The binder covers a surface of a plasmid stabilization protein from Candidatus Kaiserbacteria formed by helices, the neighbouring strands and nearby loops, where hydrophobic side chains lie among charged and polar ones. The binder is a nanobody of 112 residues. All structures and changes in binding come from computation, not experiment.

Target sequence, possibly a single domain: MDRNQKFLKRLSNKEFDAVEHILRKILVRDTSSLDIKKLSSYKDVYRVRIGSIRIIFLDTGNHTEVLEISRRSEKTYKDF

Starting nanobody: EVQLVESGGGLVQAGGSLRLSCVASGITILIILMAWYRQPPGNERDWVATIFRRGPVSADSVKGRFTVSRDNAKNTLYLQMNSLEPEDTATYYCWDLINKIWGQGTLVTVSS

Predicted starting complex, target first:
């Protein structure tokens, strides 16, 4: 089972809805309100965040592929 | 192992209708994000429609004409295509957005 699928099975319904909301916006090219960054070390790779969830995805304009979905941890206070 | 198999393509006259099916195995479609894409001859694949828990969403080019739905008991995603135009001619693919799995594709040809 893919790591992304295992992660999604552990989400609450509210968290899963938030992931779907973000993916919907990406697919319809409505991304101006999203916390999205292009990852400069990779071609057509982007990061988006919603709450504690981070999604890394590929978007070539015609094709969207999720590369990683994970929970964002606090970096300065919590053990990382 | 996850597999996606599309079917239902064929030759249809402009203004006609066609229903495509995508049968998933190795995973339930309740927990995956599934989409329809199409690749017109000589072009790249373009997104067509996706069904989310909250309902479907589709590309502007097919809005009002194509409807995506699913039958969870059969683990099947559907694409109902109405009012077909010659520009809808393409190979249609089922895509699992999360597991990065493509189906083999099914050809739809719309004649004028």
């Amino acid at each position: 089972m893919d790591r992304n699928q295992k992660f999604l099975k552990r989400l609450s319904n509210k968290e899963f809805d938030a992931v779907e909301h973000i993916l919907r916006k990406i697919l319809v090219r409505d991304t101006s309100s999203l916390d999205i960054k292009k990852l400069s070390s990779y071609k057509d790779v982007y990061r988006v965040r919603i709450g504690s969830i981070r999604i890394i995805f590929l978007d070539t304009g015609n094709h969207t592929e999720v590369l990683e979905i994970s929970r964002r941890s606090e970096k300065t206070y919590k053990d990382f | 192992e996850v597999q996606l198999v599309e079917s239902g393509g064929g030759l249809v006259q402009a203004g006609g209708s066609l229903r495509l099916s995508c049968v998933a195995s190795g995973i339930t479609i309740l927990i995956i994000l599934m989409a329809w894409y199409r690749q017109p001859p000589g072009n790249e694949r373009d997104w067509v429609a996706t069904i989310f828990r909250r309902g479907p969403v589709s590309a502007d080019s097919v809005k009002g004409r194509f409807t995506v739905s699913r039958d969870n008991a059969k683990n099947t995603l559907y694409l109902q295509m109405n009012s077909l135009e010659p520009e809808d001619t393409a190979t249609y693919y089922c895509w699992d957005l999360i597991n990065k799995i493509w189906g083999q594709g099914t050809l739809v040809t719309v004649s004028s």

Residues are numbered sequentially along each chain, without an antibody numbering scheme. Each round makes replacements in the reference, the best design so far, which is initially the starting nanobody.

## Round 1: CDR1 and CDR2

This round combines L33->I, F52->R and R53->S. Binder L33 lies against target F16, E20 and L23, F52 against target E20, L23 and R24, and R53 hydrogen-bonds to target N13 and E20 while contacting F16. The variant scores far below the reference and is dropped.

It cannot be placed reliably on the target. Losing both an aromatic ring and a long hydrogen-bond donor probably undermines the helix contact, though the effects cannot be separated.

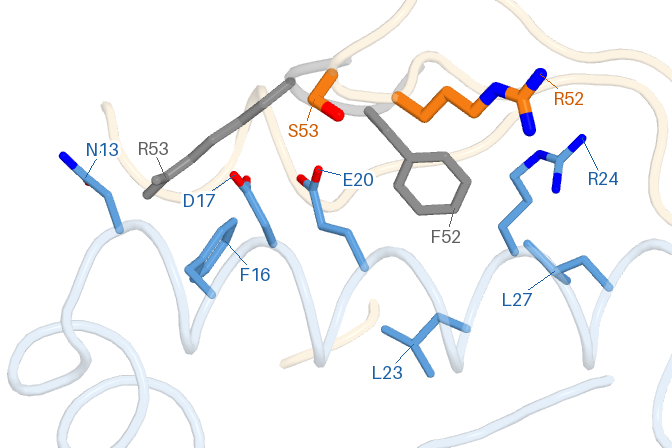
R53->S and F52->R laid onto the reference pose near target N13, F16, E20, L23 and R24, with old side chains gray, new ones orange and target residues blue. In every panel, a dashed line is a polar contact in that particular model; the text follows the consensus of the predictions, so the two can differ.

## Round 2: CDR1 and CDR2

The replacements are L33->A, R53->L and R54->V. Binder L33 and R53 meet the helix at target F16 and E20, and R54 forms a salt bridge with target D17. Predicted affinity is lower, so the reference stays.

No dependable binding mode emerges. Leucine and valine cannot supply the positive charge that likely suits this acidic stretch, and alanine offers less surface.

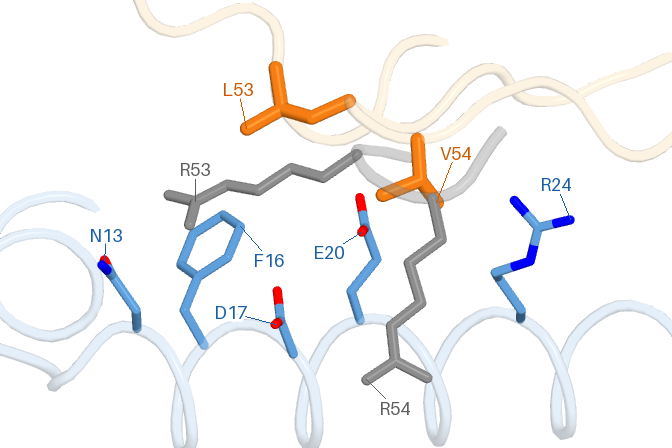
R53->L and R54->V near target N13, F16, D17 and E20.

## Round 3: CDR1 and CDR3

I31->D is paired with N99->R. Binder I31 only grazes target F16, while N99 hydrogen-bonds to target Q5. Computed binding is essentially unchanged, and neither replacement is kept.

D31 forms a salt bridge with target K9, and R99 reaches target D2 while retaining the Q5 bond. Binder L33 loses target L23, which may offset these gains.

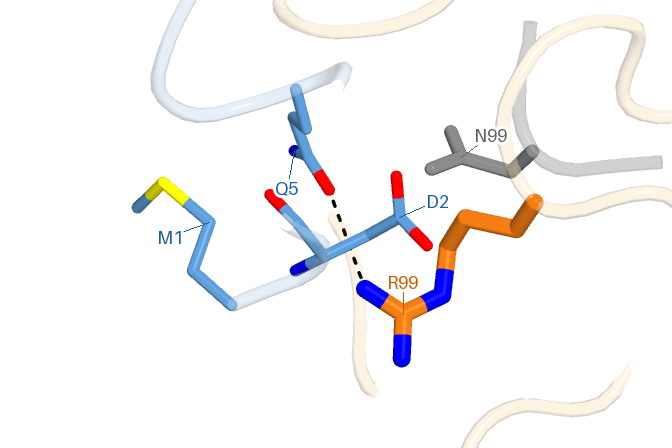
N99->R beside target M1, D2 and Q5.

## Round 4: CDR2 and CDR3

Here F52->K accompanies L97->F. Binder F52 rests on the helix around target L23, and L97 lightly touches target T64 and V66. The modelled interface deteriorates sharply, and the pair is discarded.

The variant's position on the target is uncertain. Lysine is probably a poor substitute for a ring between target L23 and the positive R24, and the bulkier F97 may add crowding.

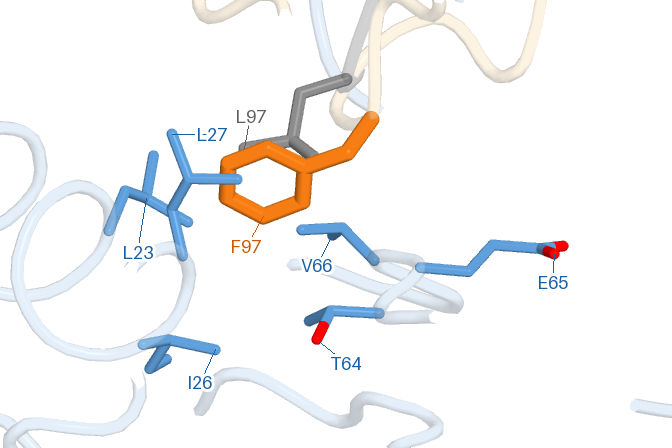
L97->F near target L23, L27, T64 and V66.

## Round 5: CDR2 and CDR3

The round brings together F52->V, I98->E and N99->Y. Binder F52 covers target E20, L23 and R24, I98 nestles among target N4, Q5, L8 and V66, and N99 bonds to Q5. The combination is expected to reduce affinity greatly and is not retained.

No convincing complex is obtained. Valine may be too small to replace the ring, and glutamate would put a charge against the hydrophobic target L8 and V66.

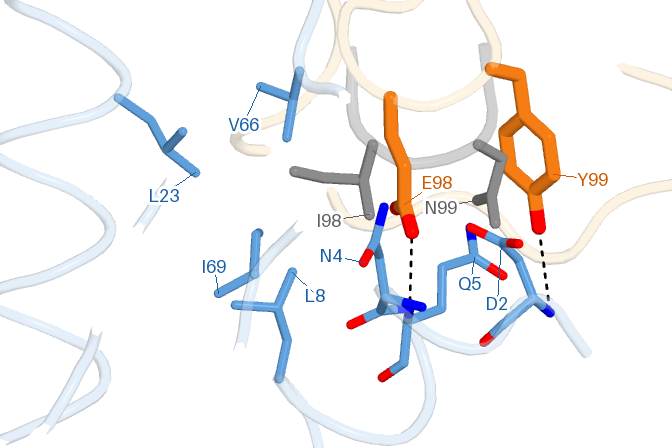
I98->E and N99->Y near target N4, Q5, L8 and V66.

## Round 6: CDR1 and CDR2

I27->L and R54->H are tested together. Binder I27 brushes target Q5, and R54 pairs with the charge of target D17. The variant scores about level with the reference, which stands.

L27 of the binder remains marginal, while H54 hydrogen-bonds to D17. A polar partner for this aspartate may therefore suffice without a full salt bridge.

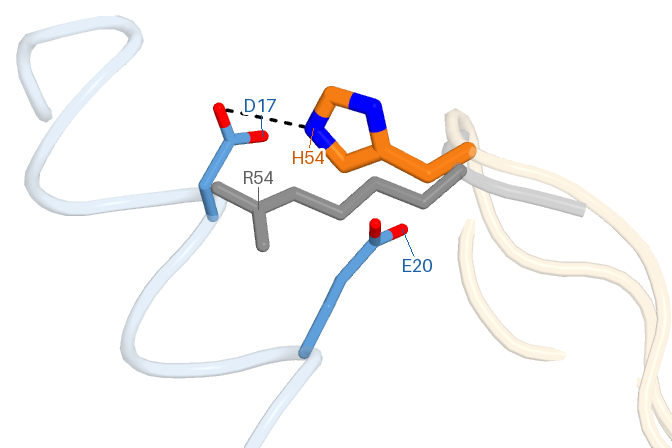
R54->H beside target D17 and E20.

## Round 7: CDR1 and CDR3

This variant carries I31->D and K100->R. Binder I31 has little contact with target F16, and K100 lies along target E65. Computed binding goes up, making this the new reference.

D31 forms a salt bridge with target K9, and R100 forms one with E65. Binder I32, Y37 and G55 gain contacts with target Q5, H63 and R24, respectively, while L33 loses target L23 and W47 loses target V28. Since D31 brought no net gain in round 3, arginine's broad charged group is a plausible contributor, but K100->R is not tested alone.

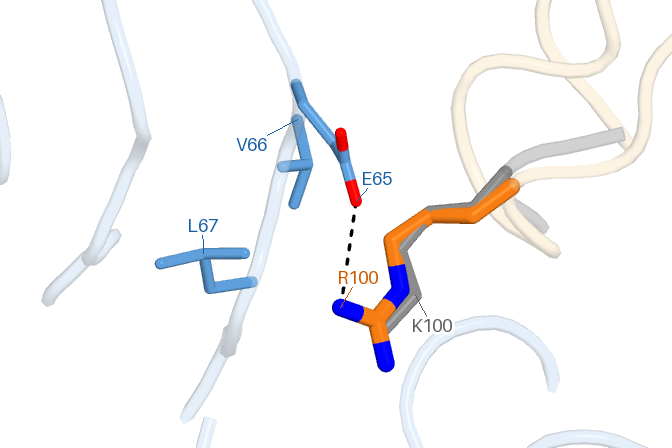
K100->R beside target E65, V66 and L67.

## Round 8: CDR2 and CDR3

P56->A is combined with L97->M. Binder P56 skims target R24, and L97 now sits against target V66. The modelled interface improves, and both replacements are carried forward.

The backbones of binder A56 and R54 hydrogen-bond to R24, replacing the bond from G55. Binder V57 gains target V28, F52 loses target L27, and M97 keeps V66. Removing proline may let CDR2 settle around R24, although the flexible methionine could also contribute.

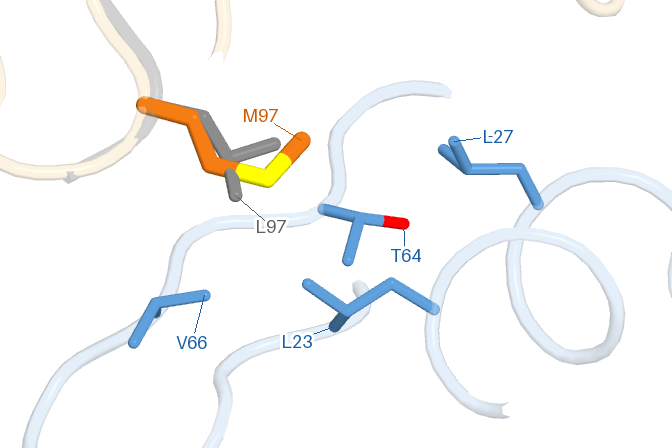
L97->M near target L23, L27, T64 and V66.

## Round 9: CDR1 and CDR3

The replacements are I32->M and N99->R. Both old residues meet target Q5, I32 through packing and N99 through a hydrogen bond. Predicted affinity hardly moves, so the reference is unchanged.

M32 and R99 reproduce those interactions. Binder R53 gains a bond to target N13 and binder I27 loses Q5, suggesting an even exchange.

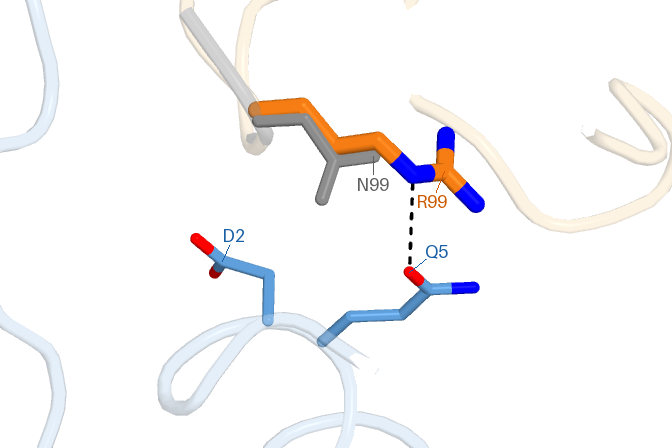
N99->R beside target D2 and Q5.

## Round 10: CDR1 and CDR3

This round joins I29->L, L33->P and N99->R. Binder I29 has no persistent target contact, L33 touches target E20, and N99 bonds to target Q5. The variant scores above the reference and takes its place.

L29 still makes no lasting contact, P33 only grazes E20, and R99 adds target D2 to its Q5 bond. Binder F52 regains target L27, and R53 bonds to the side chain and backbone of target N13. R53 gives up packing against E20, and binder I27 loses Q5. Because N99->R accompanied no gain in rounds 3 and 9, a reshaped CDR1 may be helping indirectly.

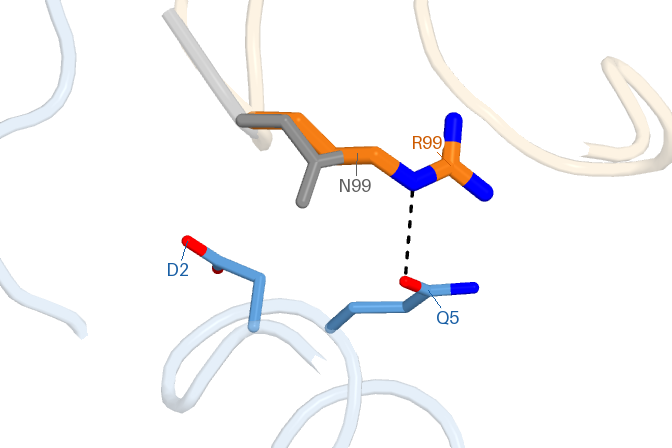
N99->R with target D2 and Q5.

## Round 11: CDR2 and CDR3

F52->S is paired with R100->H. Binder F52 spans target E20, L23, R24 and L27, and R100 forms the salt bridge to target E65. Computed binding goes down steeply, and both are set aside.

The model finds no trustworthy placement. Serine cannot cover the leucines, and the shorter, mostly neutral histidine is unlikely to preserve the charge pair.

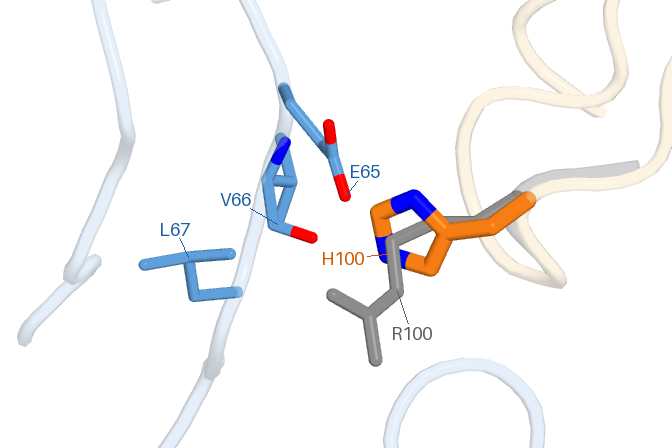
R100->H laid onto the reference pose near target E65, V66 and L67.

## Round 12: CDR2 and CDR3

Here F52->S comes with I98->Y. Binder F52 lies across target L23 and L27, while I98 contacts target N4, Q5 and L8. Predicted affinity is much lower, and the reference holds.

S52 hydrogen-bonds to target E20, and Y98 keeps the isoleucine's contacts while bonding to the Q5 backbone. However, the nanobody shifts, with framework Y37 losing target H63 and W47 losing target L27. The new polar bonds apparently cannot repay the lost packing.

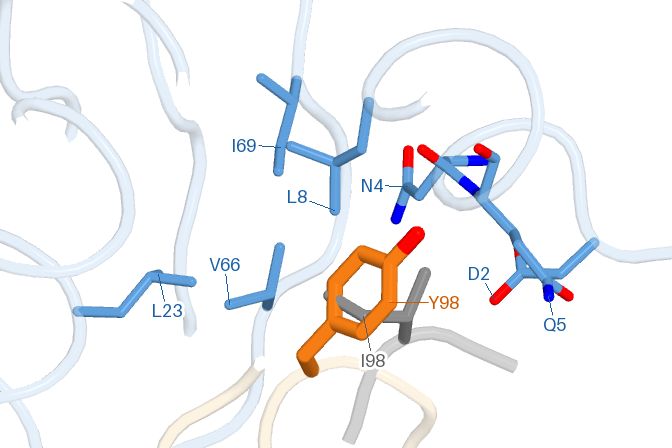
I98->Y among target N4, Q5, L8 and V66.

## Round 13: CDR1, CDR2 and CDR3

The variant contains P33->I, F52->R and R99->K. Binder P33 just reaches target E20, F52 covers the adjoining leucines, and R99 meets target D2 and Q5. It scores well below the reference, by a large margin, and is abandoned.

Its binding mode is unresolved. Every variant lacking F52 fares very poorly, which suggests the ring is an anchor, although other replacements always accompany its loss.

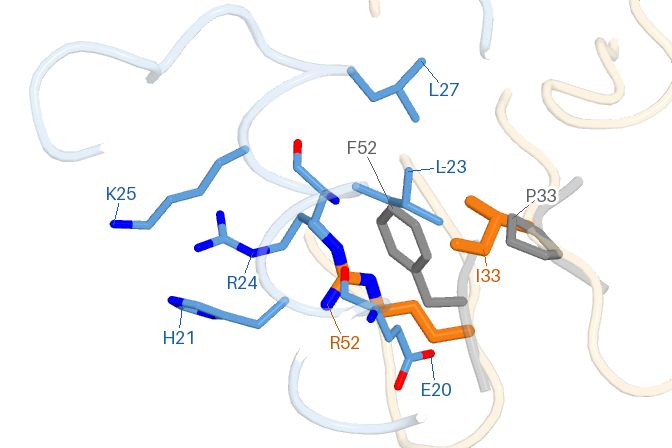
F52->R and P33->I near target E20, L23, R24 and L27.

## Round 14: CDR2

R53->L is made alone. Binder R53 hydrogen-bonds to target N13, forms a salt bridge with D17, lies against F16 and bonds to E20 through its backbone. The replacement is expected to reduce affinity, so arginine stays.

L53 retains the F16 contact and the backbone bond but loses N13 and D17. Elsewhere, binder A56 gains a backbone bond to target R24 and R99 loses target D2. Arginine's charged tip thus appears to add something that hydrophobic contact cannot.

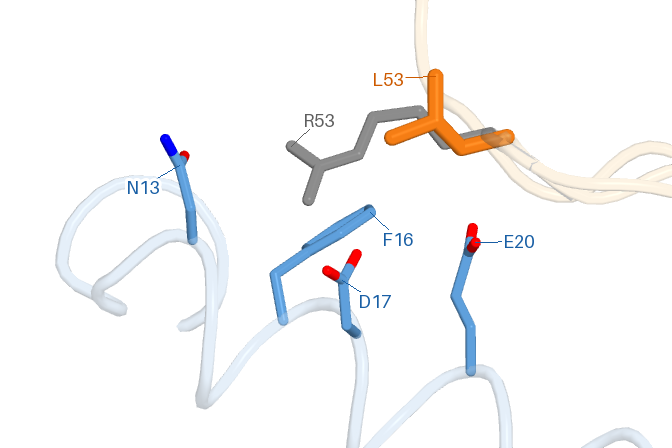
R53->L beside target N13, F16, D17 and E20.

## Round 15: CDR1

I32->M is made alone. Binder I32 now has only slight contact with target Q5. Predicted affinity is higher, and the variant becomes the reference.

M32 sits against Q5, probably because its longer, unbranched side chain bridges the gap. In round 9, where I32 already reached Q5, the same replacement came with no gain, so its value seems to depend on its surroundings.

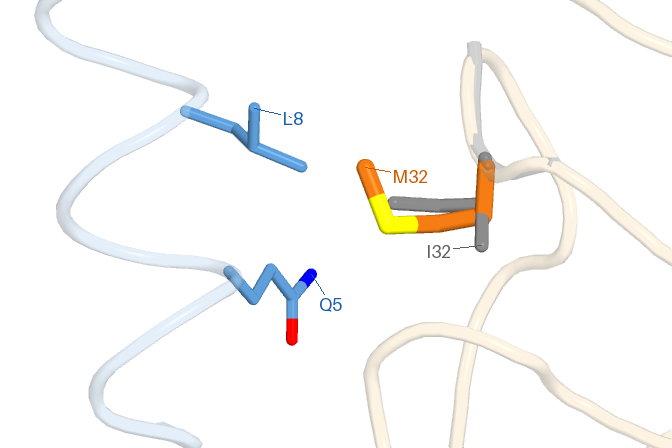
I32->M near target Q5 and L8.

## Round 16: CDR1 and CDR3

M32->I is combined with R99->S. Both old residues contact target Q5, and R99 also hydrogen-bonds to it and touches target D2. The modelled interface deteriorates, leaving the reference in place.

I32 only brushes Q5 and target E20, while S99 keeps the hydrogen bond but loses the packing. Undoing round 15 could explain the decline by itself, so serine's share is unclear.

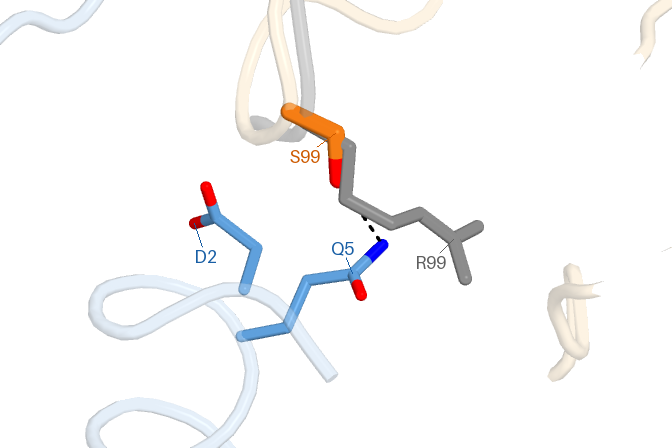
R99->S beside target D2 and Q5.

## Round 17: CDR2

The single replacement is G55->T. Binder G55 makes glancing contact with target R24. Computed binding goes down, and glycine is retained.

T55 adds no real contact, while binder R53 loses its bond to the target N13 backbone and R54 loses its backbone bond to R24. Glycine probably permits a loop shape that the branched threonine disfavors.

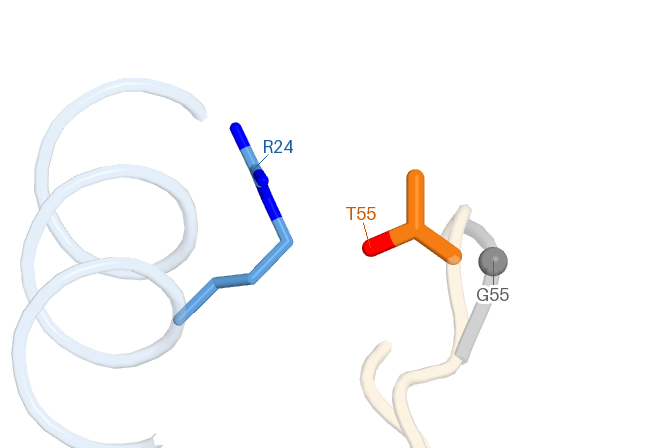
G55->T beside target R24.

## Round 18: CDR1 and CDR3

D31->L accompanies R99->S. Binder D31 now only skirts target F16 and E20, while R99 contacts target D2 and bonds to Q5. This variant scores below the reference and is not adopted.

L31 is equally peripheral, S99 scarcely reaches D2 or Q5, and binder R53 regains packing against E20. Serine's short reach is a likely cause, though the effect of L31 is not separated from it.

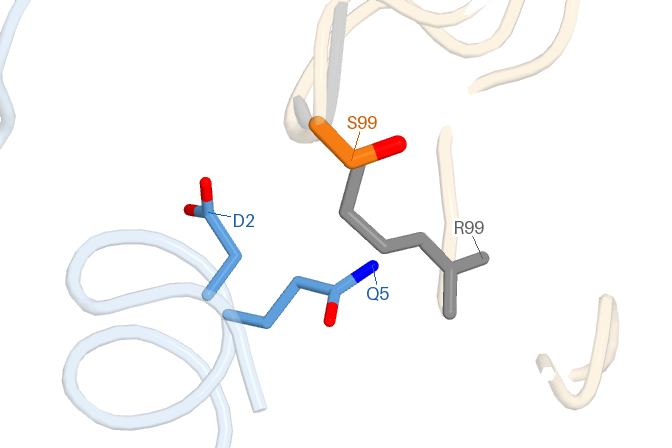
R99->S with target D2 and Q5.

## The resulting design

The best design is the reference from round 15, carrying I29->L, I31->D, I32->M, L33->P, P56->A, L97->M, N99->R and K100->R. Its predicted affinity is far higher than that of the starting nanobody, and its interface is modelled with confidence.

Final sequence: EVQLVESGGGLVQAGGSLRLSCVASGITLLDMPMAWYRQPPGNERDWVATIFRRGAVSADSVKGRFTVSRDNAKNTLYLQMNSLEPEDTATYYCWDMIRRIWGQGTLVTVSS

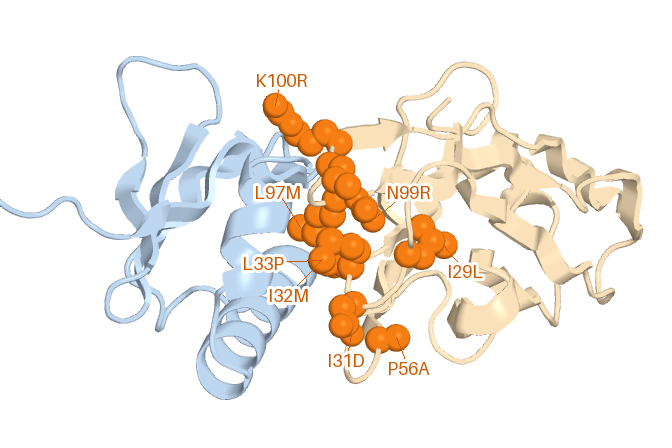
The whole final complex, with the target pale blue, the binder pale orange and side chains that differ from the start shown as orange spheres.

## What the target wants

The predictions favor a hydrophobic center, with binder F52 across target L23 and L27 and framework W47 beside it. In CDR3, the nonpolar M97 and I98 cover target V66, with I98 also reaching L8. Framework Y37, W95 and W102 surround target H63, although none is varied here.

Around this center, the predictions favor long, positive side chains facing acidic target residues: binder R53 at N13 and D17, R100 at E65 and, less certainly, R99 at D2 and Q5. Position 54 appears to accept arginine or histidine against D17. Methionine at 32 supplies reach to target Q5, and glycine at 55 seems to preserve CDR2's hydrogen bonds.

The predictions argue against small or charged substitutes for F52, leucine at 53 and threonine at 55. With weaker evidence, since other replacements accompany them, they also disfavor glutamate or tyrosine at 98, serine at 99 and histidine at 100.